Client: The target is an insect dynein light chain, with this sequence: MSVRNDGGLTKAITNRKMADDEKEKEGGDKRIVHVYPLVKHSDMIDEMRTEAVDLSITACEKFSSDYEQAAKVIKETLDKKFGTYWHVIVGEGFGFQVSYETNNLLYLFFAGNLAIVAWKCS
The starting design is an 83-residue minibinder: EIKRITFDDTFPPPPPGRPPRVTAYLSLPAGYDPDDPDAADPDEMVEVFVQYDADGELVGASSSDSDNLDRYVRAAAAIISPQ

The two are predicted to dock like this:
């Protein structure tokens, strides 16, 4: 768990908070958890970020075993809503290096280990 | 304004027995060549799909412009660092 280009130590603690939230949910048969998205980094304005997170999670839930379709739907939806030239990575265990237009980057974690990166750059 | 950011972080290791996979959909200028920036048509974009396995090996690639797929694969490799 490391992050290089921001105040990443405070953001990195969030993985433990997701696990703690999971533990606090309730008793009984709770291996099924509501996975909360964690926005690791974004410079989108609030309304855009909320929409982008929601559409990304919706796609990943609909295509939970098909990262190809999830990434495609996210990219196509972003192109329609926020202008063309969006790029999307969905996966686990990767780093990335991107150039992007200011205010058009989203890096979020979902479902414990799934990373989603979206950015706009022509 | 264009900004640049790098993250080499991985959020928790993949489950045992299932190597991580990375899938990307990119929008690149048609004919874009990372070794020749003048090759692209700036007015036309193509969709590019790439997929990597846990060893960083390319295991899937496609584009609406398959004649230039090798260029698009190289462009993706400059962006994504499978861990």
């Amino acid at each position: 768990m490391s992050v290089r280009n921001d105040g990443g130590l405070t953001k990195a603690i969030t993985n433990r908070k997701m696990a703690d939230d999971e533990k606090e949910k309730e008793g009984g048969d709770k291996r099924i958890v509501h996975v909360y998205p964690l926005v690791k980094h974004s410079d989108m304005i609030d309304e855009m970020r909320t929409e982008a997170v929601d559409l990304s999670i919706t796609a990943c839930e609909k295509f939970s075993s098909d990262y190809e379709q999830a990434a495609k739907v996210i990219k196509e939806t972003l192109d329609k809503k926020f202008g063309t030239y969006w790029h999307v990575i969905v996966g686990e265990g990767f780093g990335f290096q991107v150039s992007y237009e200011t205010n058009n980057l989203l890096y979020l974690f979902f479902a414990g280990n799934l990373a989603i990166v979206a950015w706009k750059c022509s | 304004e264009i900004k640049r950011i790098t993250f080499d972080d991985t959020f928790p290791p993949p489950p045992p027995g299932r190597p991580p996979r990375v899938t990307a959909y990119l929008s690149l200028p048609a004919g874009y060549d990372p070794d020749d920036p003048d090759a692209a048509d700036p007015d036309e974009m193509v969709e590019v799909f790439v997929q990597y396995d846990a060893d960083g090996e390319l295991v899937g690639a496609s584009s609406s412009d398959s004649d230039n797929l090798d260029r698009y694969v190289r462009a993706a490799a400059a962006i994504i660092s499978p861990q």
Where does it sit?

Consultant: Its first strand pairs with the target strand running from Phe96 to Tyr100. Its second pairs with the target strand around Val88 and Val90, beside a helix bearing Glu68, Lys72 and Lys75. The binder loop between them passes target Glu92, Phe109 and Asn113. Every structure and binding outcome here comes from computation, not experiment. Each mutant alters the binder and is compared with the parent, the best design so far.

Client: What happens with Phe11 to Trp and Arg18 to Glu, both in that loop?

Consultant: Predicted binding is weaker. Phe11 lies against target Phe109 and Asn113, while Trp finds no lasting contact. Arg18 forms a salt bridge with target Glu92, which Glu cannot do and may instead repel. Either loss could be responsible.

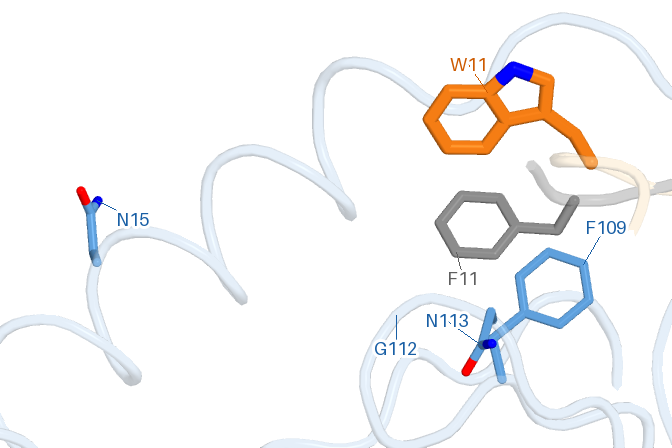
Phe11 to Trp near target Phe109 and Asn113, with the old side chain gray, the new one orange and target residues blue. Dashes in these pictures mark polar contacts in a single prediction; the text follows the consensus of the predictions, so the two can differ.

Client: And Phe11 to Thr with Tyr25 to Val?

Consultant: Predicted affinity rises, and this becomes the parent. Thr11 still touches target Phe109. On the second strand, Val25 gives up target Glu68 and Lys72 but keeps Ala71, Lys75 and the backbone bond to Val88. Valine suits strands and may fit more easily beside the helix, though the credit cannot be divided.

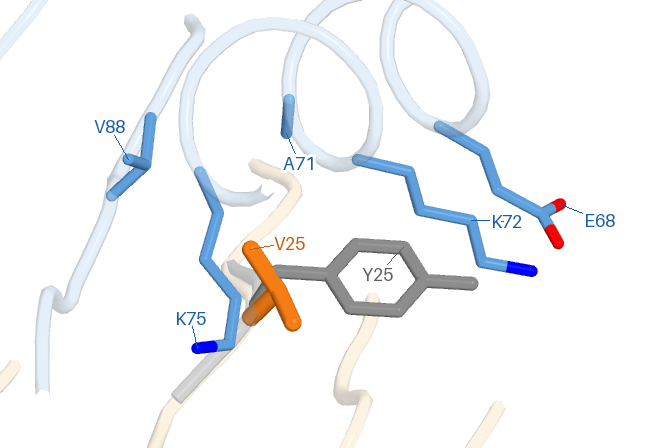
Tyr25 to Val beside target Glu68, Ala71, Lys72, Lys75 and Val88.

Client: How about Pro12 to Ile and Leu26 to Met?

Consultant: That is expected to be a much weaker binder. Ile12 gains contact with target Phe109 and Asn113, but Met26 loses leucine's contact with target Trp119, and binder Ser27 loses a hydrogen bond to the target backbone. Poorer packing or a floppier loop could outweigh the gain.

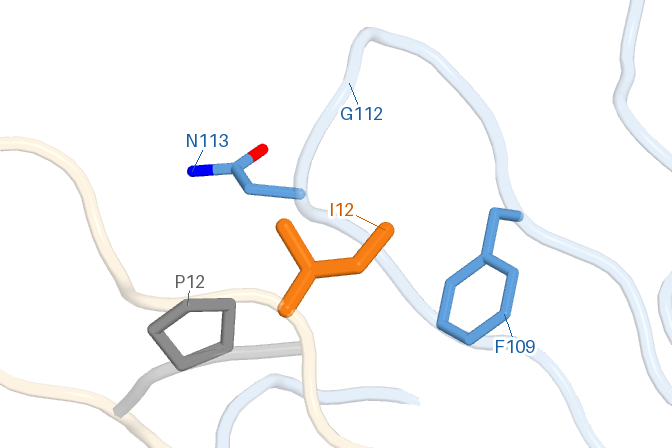
Pro12 to Ile near target Phe109 and Asn113, with the old binder overlaid on the new pose.

Client: What about Ile2 to Met and Gln51 to Tyr?

Consultant: Predicted affinity falls sharply, and the binder has no reliable placement. In the parent, Ile2 rests on target Ser99, Tyr100 and Glu101, while Gln51 only grazes target Glu68. Without a dependable structure, the cause stays open.

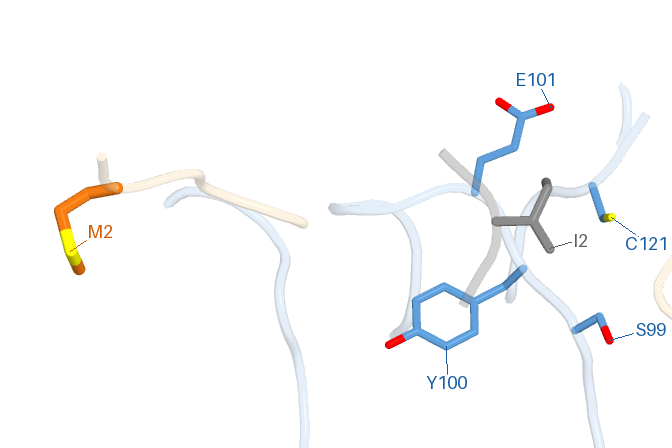
Ile2 to Met, overlaid on the parent's pose near target Ser99, Tyr100 and Glu101.

Client: What does Phe49 to Thr do in the third strand?

Consultant: It is predicted to strengthen binding, so it is carried forward. Phe touches target Glu68, whereas Thr touches both Glu68 and Lys72, and binder Gln51 gains a hydrogen bond to Glu68. A small polar residue plausibly suits this charged helix face better than an aromatic ring.

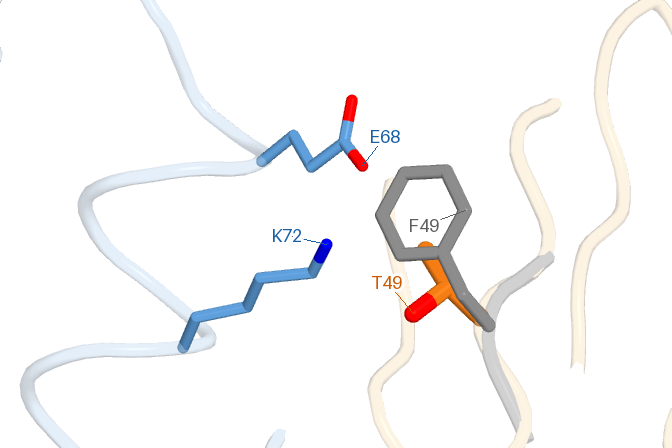
Phe49 to Thr beside target Glu68 and Lys72.

Client: And Glu47 to Leu with Ile79 to Asp?

Consultant: Predicted binding is far weaker, with no trustworthy pose. Glu47 is marginal at the interface, but Ile79 packs against target Trp119 and makes a backbone bond to target Gln97. Putting a charge in that greasy spot is the likelier problem, though neither mutation is tested alone.

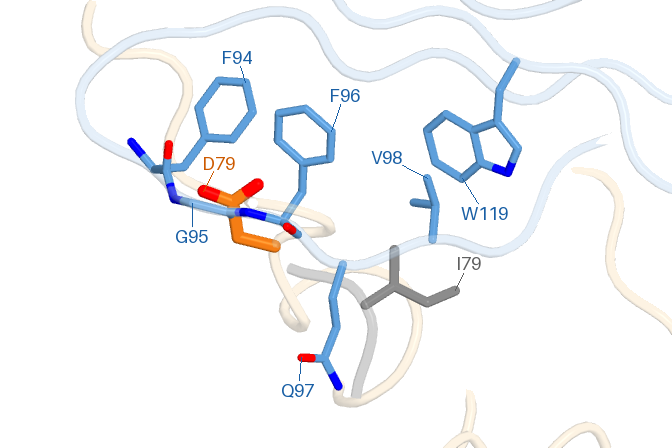
Ile79 to Asp, overlaid on the parent's pose near target Gln97 and Trp119.

Client: How do Phe7 to Ile and Thr23 to Ala fare?

Consultant: The mutant is expected to be a stronger binder and takes over as parent. Ile7 lets go of target His41 but keeps Phe96 and Tyr107. Ala23 retains threonine's contacts with target Tyr67, Glu68 and Val90. Binder Thr10 gains hydrogen bonds to target Phe94, so the smaller side chains may let the chains settle closer.

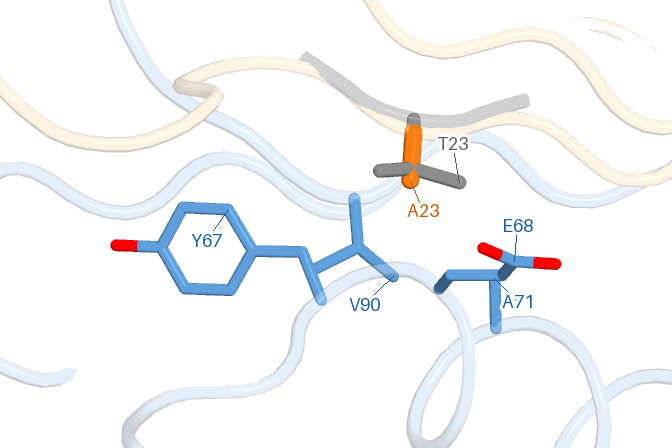
Thr23 to Ala among target Tyr67, Glu68, Ala71 and Val90.

Client: What of Ile5 to Ala with Ser27 to Glu?

Consultant: Together they are predicted to weaken binding greatly, leaving the pose uncertain. Ile5 nestles among target His41, Tyr100 and Leu105, a space alanine is too short to fill. Ser27 hydrogen-bonds to target Lys75 and touches Tyr85, where glutamate may be too long.

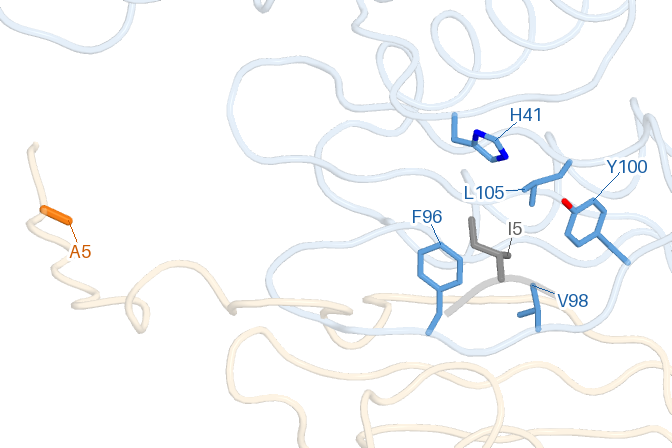
Ile5 to Ala, overlaid on the parent's pose near target His41, Tyr100 and Leu105.

Client: And Ile5 to Ala alone?

Consultant: Predicted affinity falls, though less steeply. Ala5 touches only target Tyr100, losing His41, Leu105 and the backbone bond to Val98. The comparison suggests that Glu27 adds harm of its own in the double mutant.

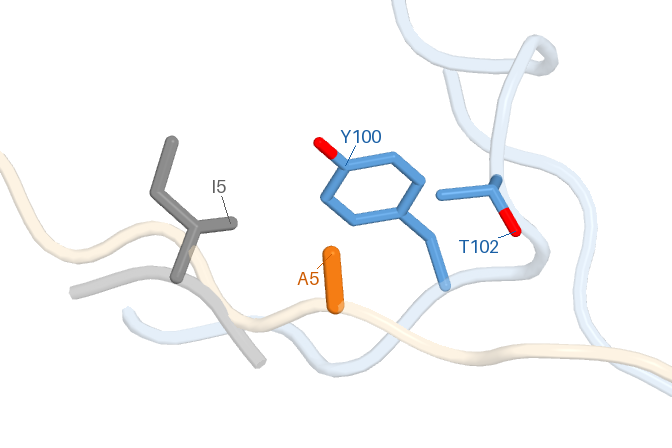
Ile5 to Ala near target Tyr100 and Thr102, with the old binder overlaid on the new pose.

Client: What about Pro82 to Ile, near the binder's end?

Consultant: This is expected to be a weaker binder. Either residue only brushes target Phe94, but neighbouring binder Gln83 loses its backbone bond to target Gly93. Proline may help by holding this segment in shape.

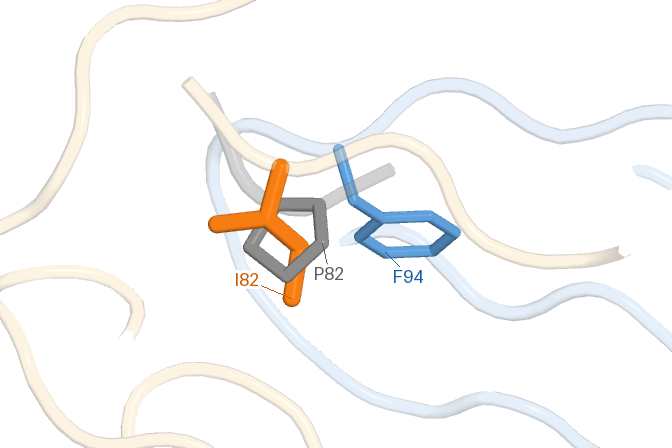
Pro82 to Ile near target Phe94, with the old binder overlaid on the new pose.

Client: And Ile5 to Ala paired with Pro13 to Met?

Consultant: Predicted binding is weaker. The first strand slides by two residues, so Ala5 bonds to the backbone of target Tyr100 instead of Val98, and binder Lys3 pairs with target Thr102. In the loop, Met13 retains little of proline's contact with target Gly93.

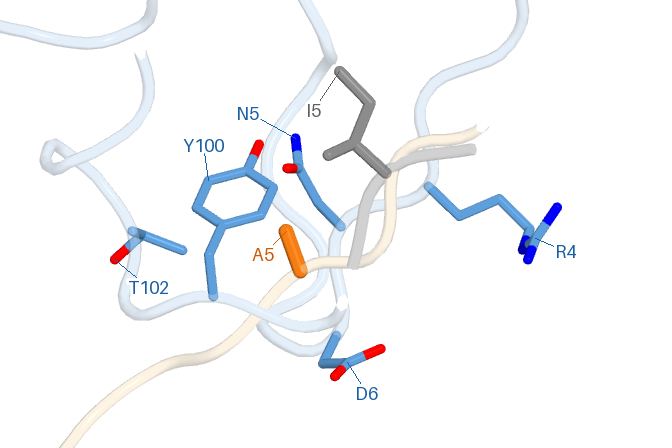
Ile5 to Ala near target Asn5, Tyr100 and Thr102, with the old binder overlaid on the new pose.

Client: How about Arg21 to Lys and Val22 to Ala?

Consultant: Predicted affinity drops a long way. Lys21 keeps the backbone bond to target Glu92 and adds a hydrogen bond to Gly93, but Ala22 hardly reaches target Phe94, which valine packs against. Binder Thr11 also loses bonds to target Gly93 and Asn113. Lost hydrophobic packing may loosen the whole loop.

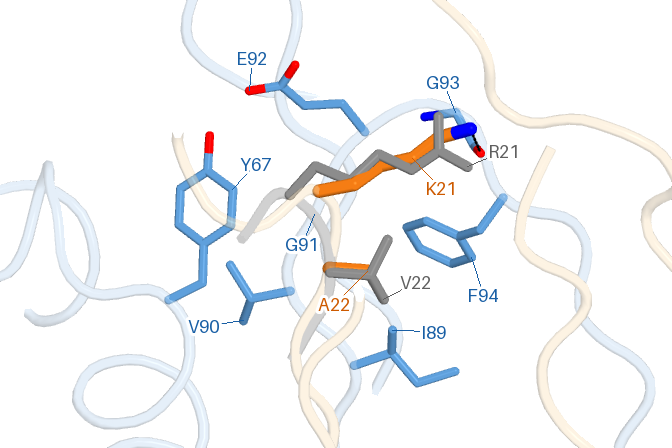
Arg21 to Lys and Val22 to Ala near target Tyr67, Glu92, Gly93 and Phe94.

Client: What do Lys3 to His and Thr49 to Asn give?

Consultant: They are predicted to weaken binding substantially. His3 keeps target Tyr100 and adds a hydrogen bond to Thr102, while Asn49, like threonine in this parent, scarcely meets the target helix. Binder Thr11 again loses its bonds to target Gly93 and Asn113. The contacts at the mutated positions do not explain the drop.

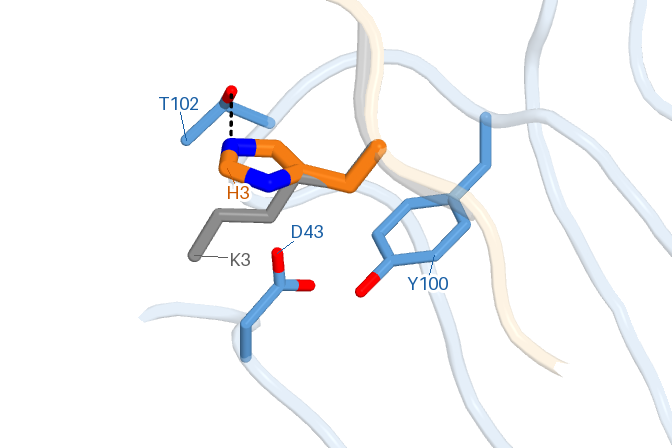
Lys3 to His near target Asp43, Tyr100 and Thr102.

Client: And Ile2 to Phe with Ser27 to Tyr?

Consultant: Expect a much weaker binder. Phe2 keeps target Glu101 but loses Ser99 and Tyr100. Tyr27 lies against target Tyr85 and His87, yet forfeits serine's hydrogen bond to Lys75. Either ring may be too bulky for its place.

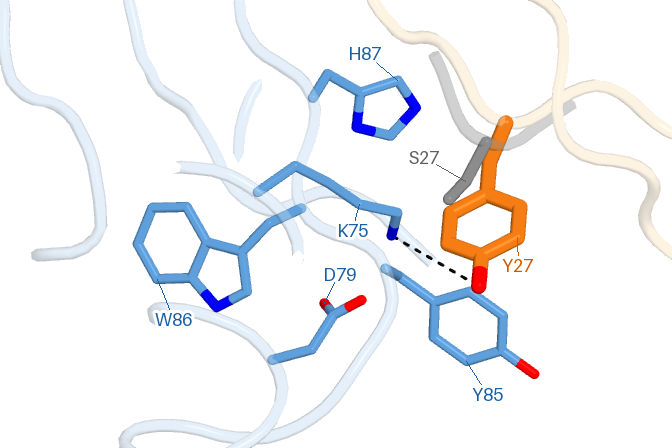
Ser27 to Tyr near target Lys75, Tyr85 and His87.

Client: What about Ile5 to Asn and Asp9 to Phe?

Consultant: Predicted affinity falls, and the pose shifts. Asn5 pairs with target Tyr100 and hydrogen-bonds to Thr102. Asp9 makes little contact, whereas Phe9 packs against target His41, Phe96 and Tyr107. Those gains apparently fail to offset moving the strand and losing isoleucine's packing.

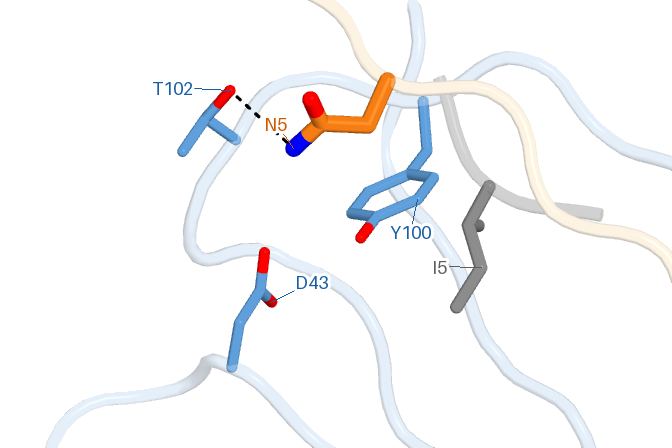
Ile5 to Asn near target Asp43, Tyr100 and Thr102, with the old binder overlaid on the new pose.

Client: And Arg4 to His with Leu26 to Lys?

Consultant: Predicted binding is much weaker, and no convincing pose emerges. In the parent, Arg4 touches target Gln97 and Val98 and hydrogen-bonds to Ser99. Leu26 covers target His87 and Trp119, where a charge is probably unwelcome. Either mutation could be to blame.

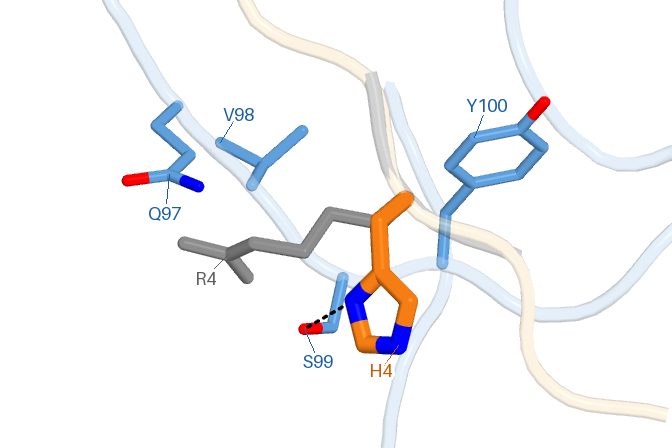
Arg4 to His, overlaid on the parent's pose along target Gln97 to Tyr100.

Client: How does Ile5 to Ala fare with Pro20 to Arg?

Consultant: The pair is predicted to strengthen binding and becomes the parent. Ala5 pairs with target Tyr100 in the shifted register. Pro20 only skims target Tyr67, whereas Arg20 lies against Glu92 and Gly93, bringing positive charge near an acid. Since Ala5 alone lowers predicted affinity, Arg20 appears to make the difference, though it is untested with Ile5.

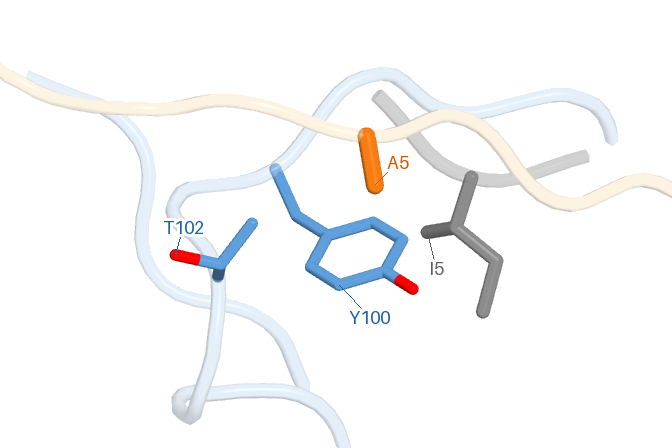
Ile5 to Ala beside target Tyr100 and Thr102, with the old binder overlaid on the new pose.

Client: What about Pro14 to Lys and Arg21 to Met?

Consultant: Predicted affinity falls steeply. Lys14 touches target Glu92, as proline does. Met21 keeps its backbone pairing with Glu92 but loses arginine's hydrogen bond to target Tyr67, and the first strand slips back. That missing bond or a less rigid loop may be the cause.

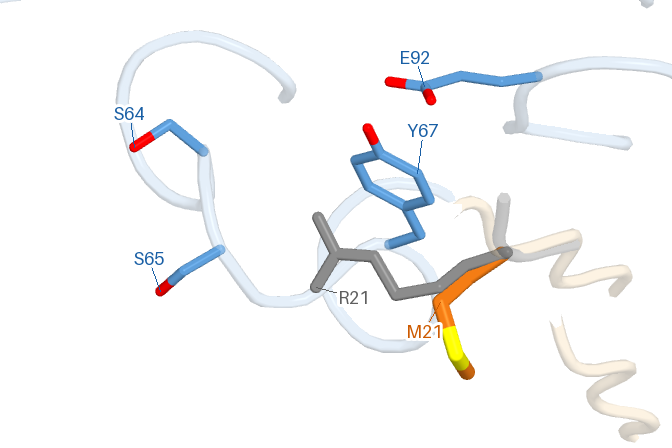
Arg21 to Met near target Ser64, Ser65, Tyr67 and Glu92.

Client: Which design is best overall?

Consultant: The one combining Ile5 to Ala, Phe7 to Ile, Phe11 to Thr, Pro20 to Arg, Thr23 to Ala, Tyr25 to Val and Phe49 to Thr. Its modelled interface is confident, and it is expected to bind far more strongly than the start: EIKRATIDDTTPPPPPGRPRRVAAVLSLPAGYDPDDPDAADPDEMVEVTVQYDADGELVGASSSDSDNLDRYVRAAAAIISPQ

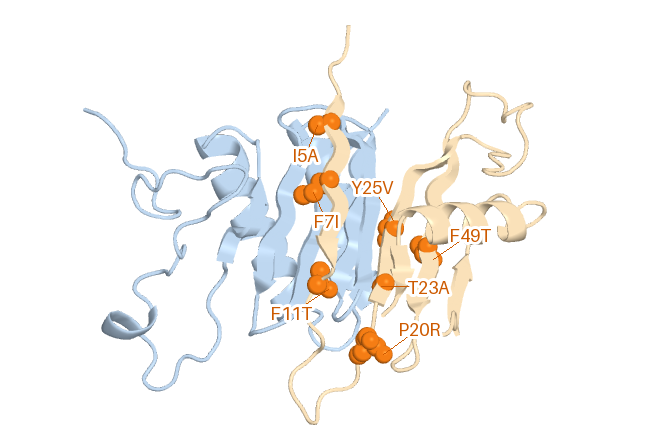
The final complex, with the target pale blue, the binder pale orange and side chains that differ from the start as orange spheres.

Client: So what does this target want from a binder?

Consultant: The predictions favor backbone pairing along both target strands, backed by compact hydrophobic side chains. Binder Ile7 takes over the patch at target Tyr100 and Leu105, Val22 covers Phe94, and Leu26 and Ile79 meet Trp119. Facing the target helix, they favor small residues: Ala23, Val25, Ser27 and Thr49. In the loop, they favor Thr11 hydrogen-bonding to the target backbone, and arginines at 18, 20 and 21 around target Glu92 and Tyr67.

They disfavor charges near target Trp119, large side chains at binder 27, shrinking Val22, and replacing the prolines at 12, 13, 14 and 82. Most of these preferences come from paired mutations, so the clearest single-position evidence is for Thr49, Pro82 and, alongside Ala5, Arg20.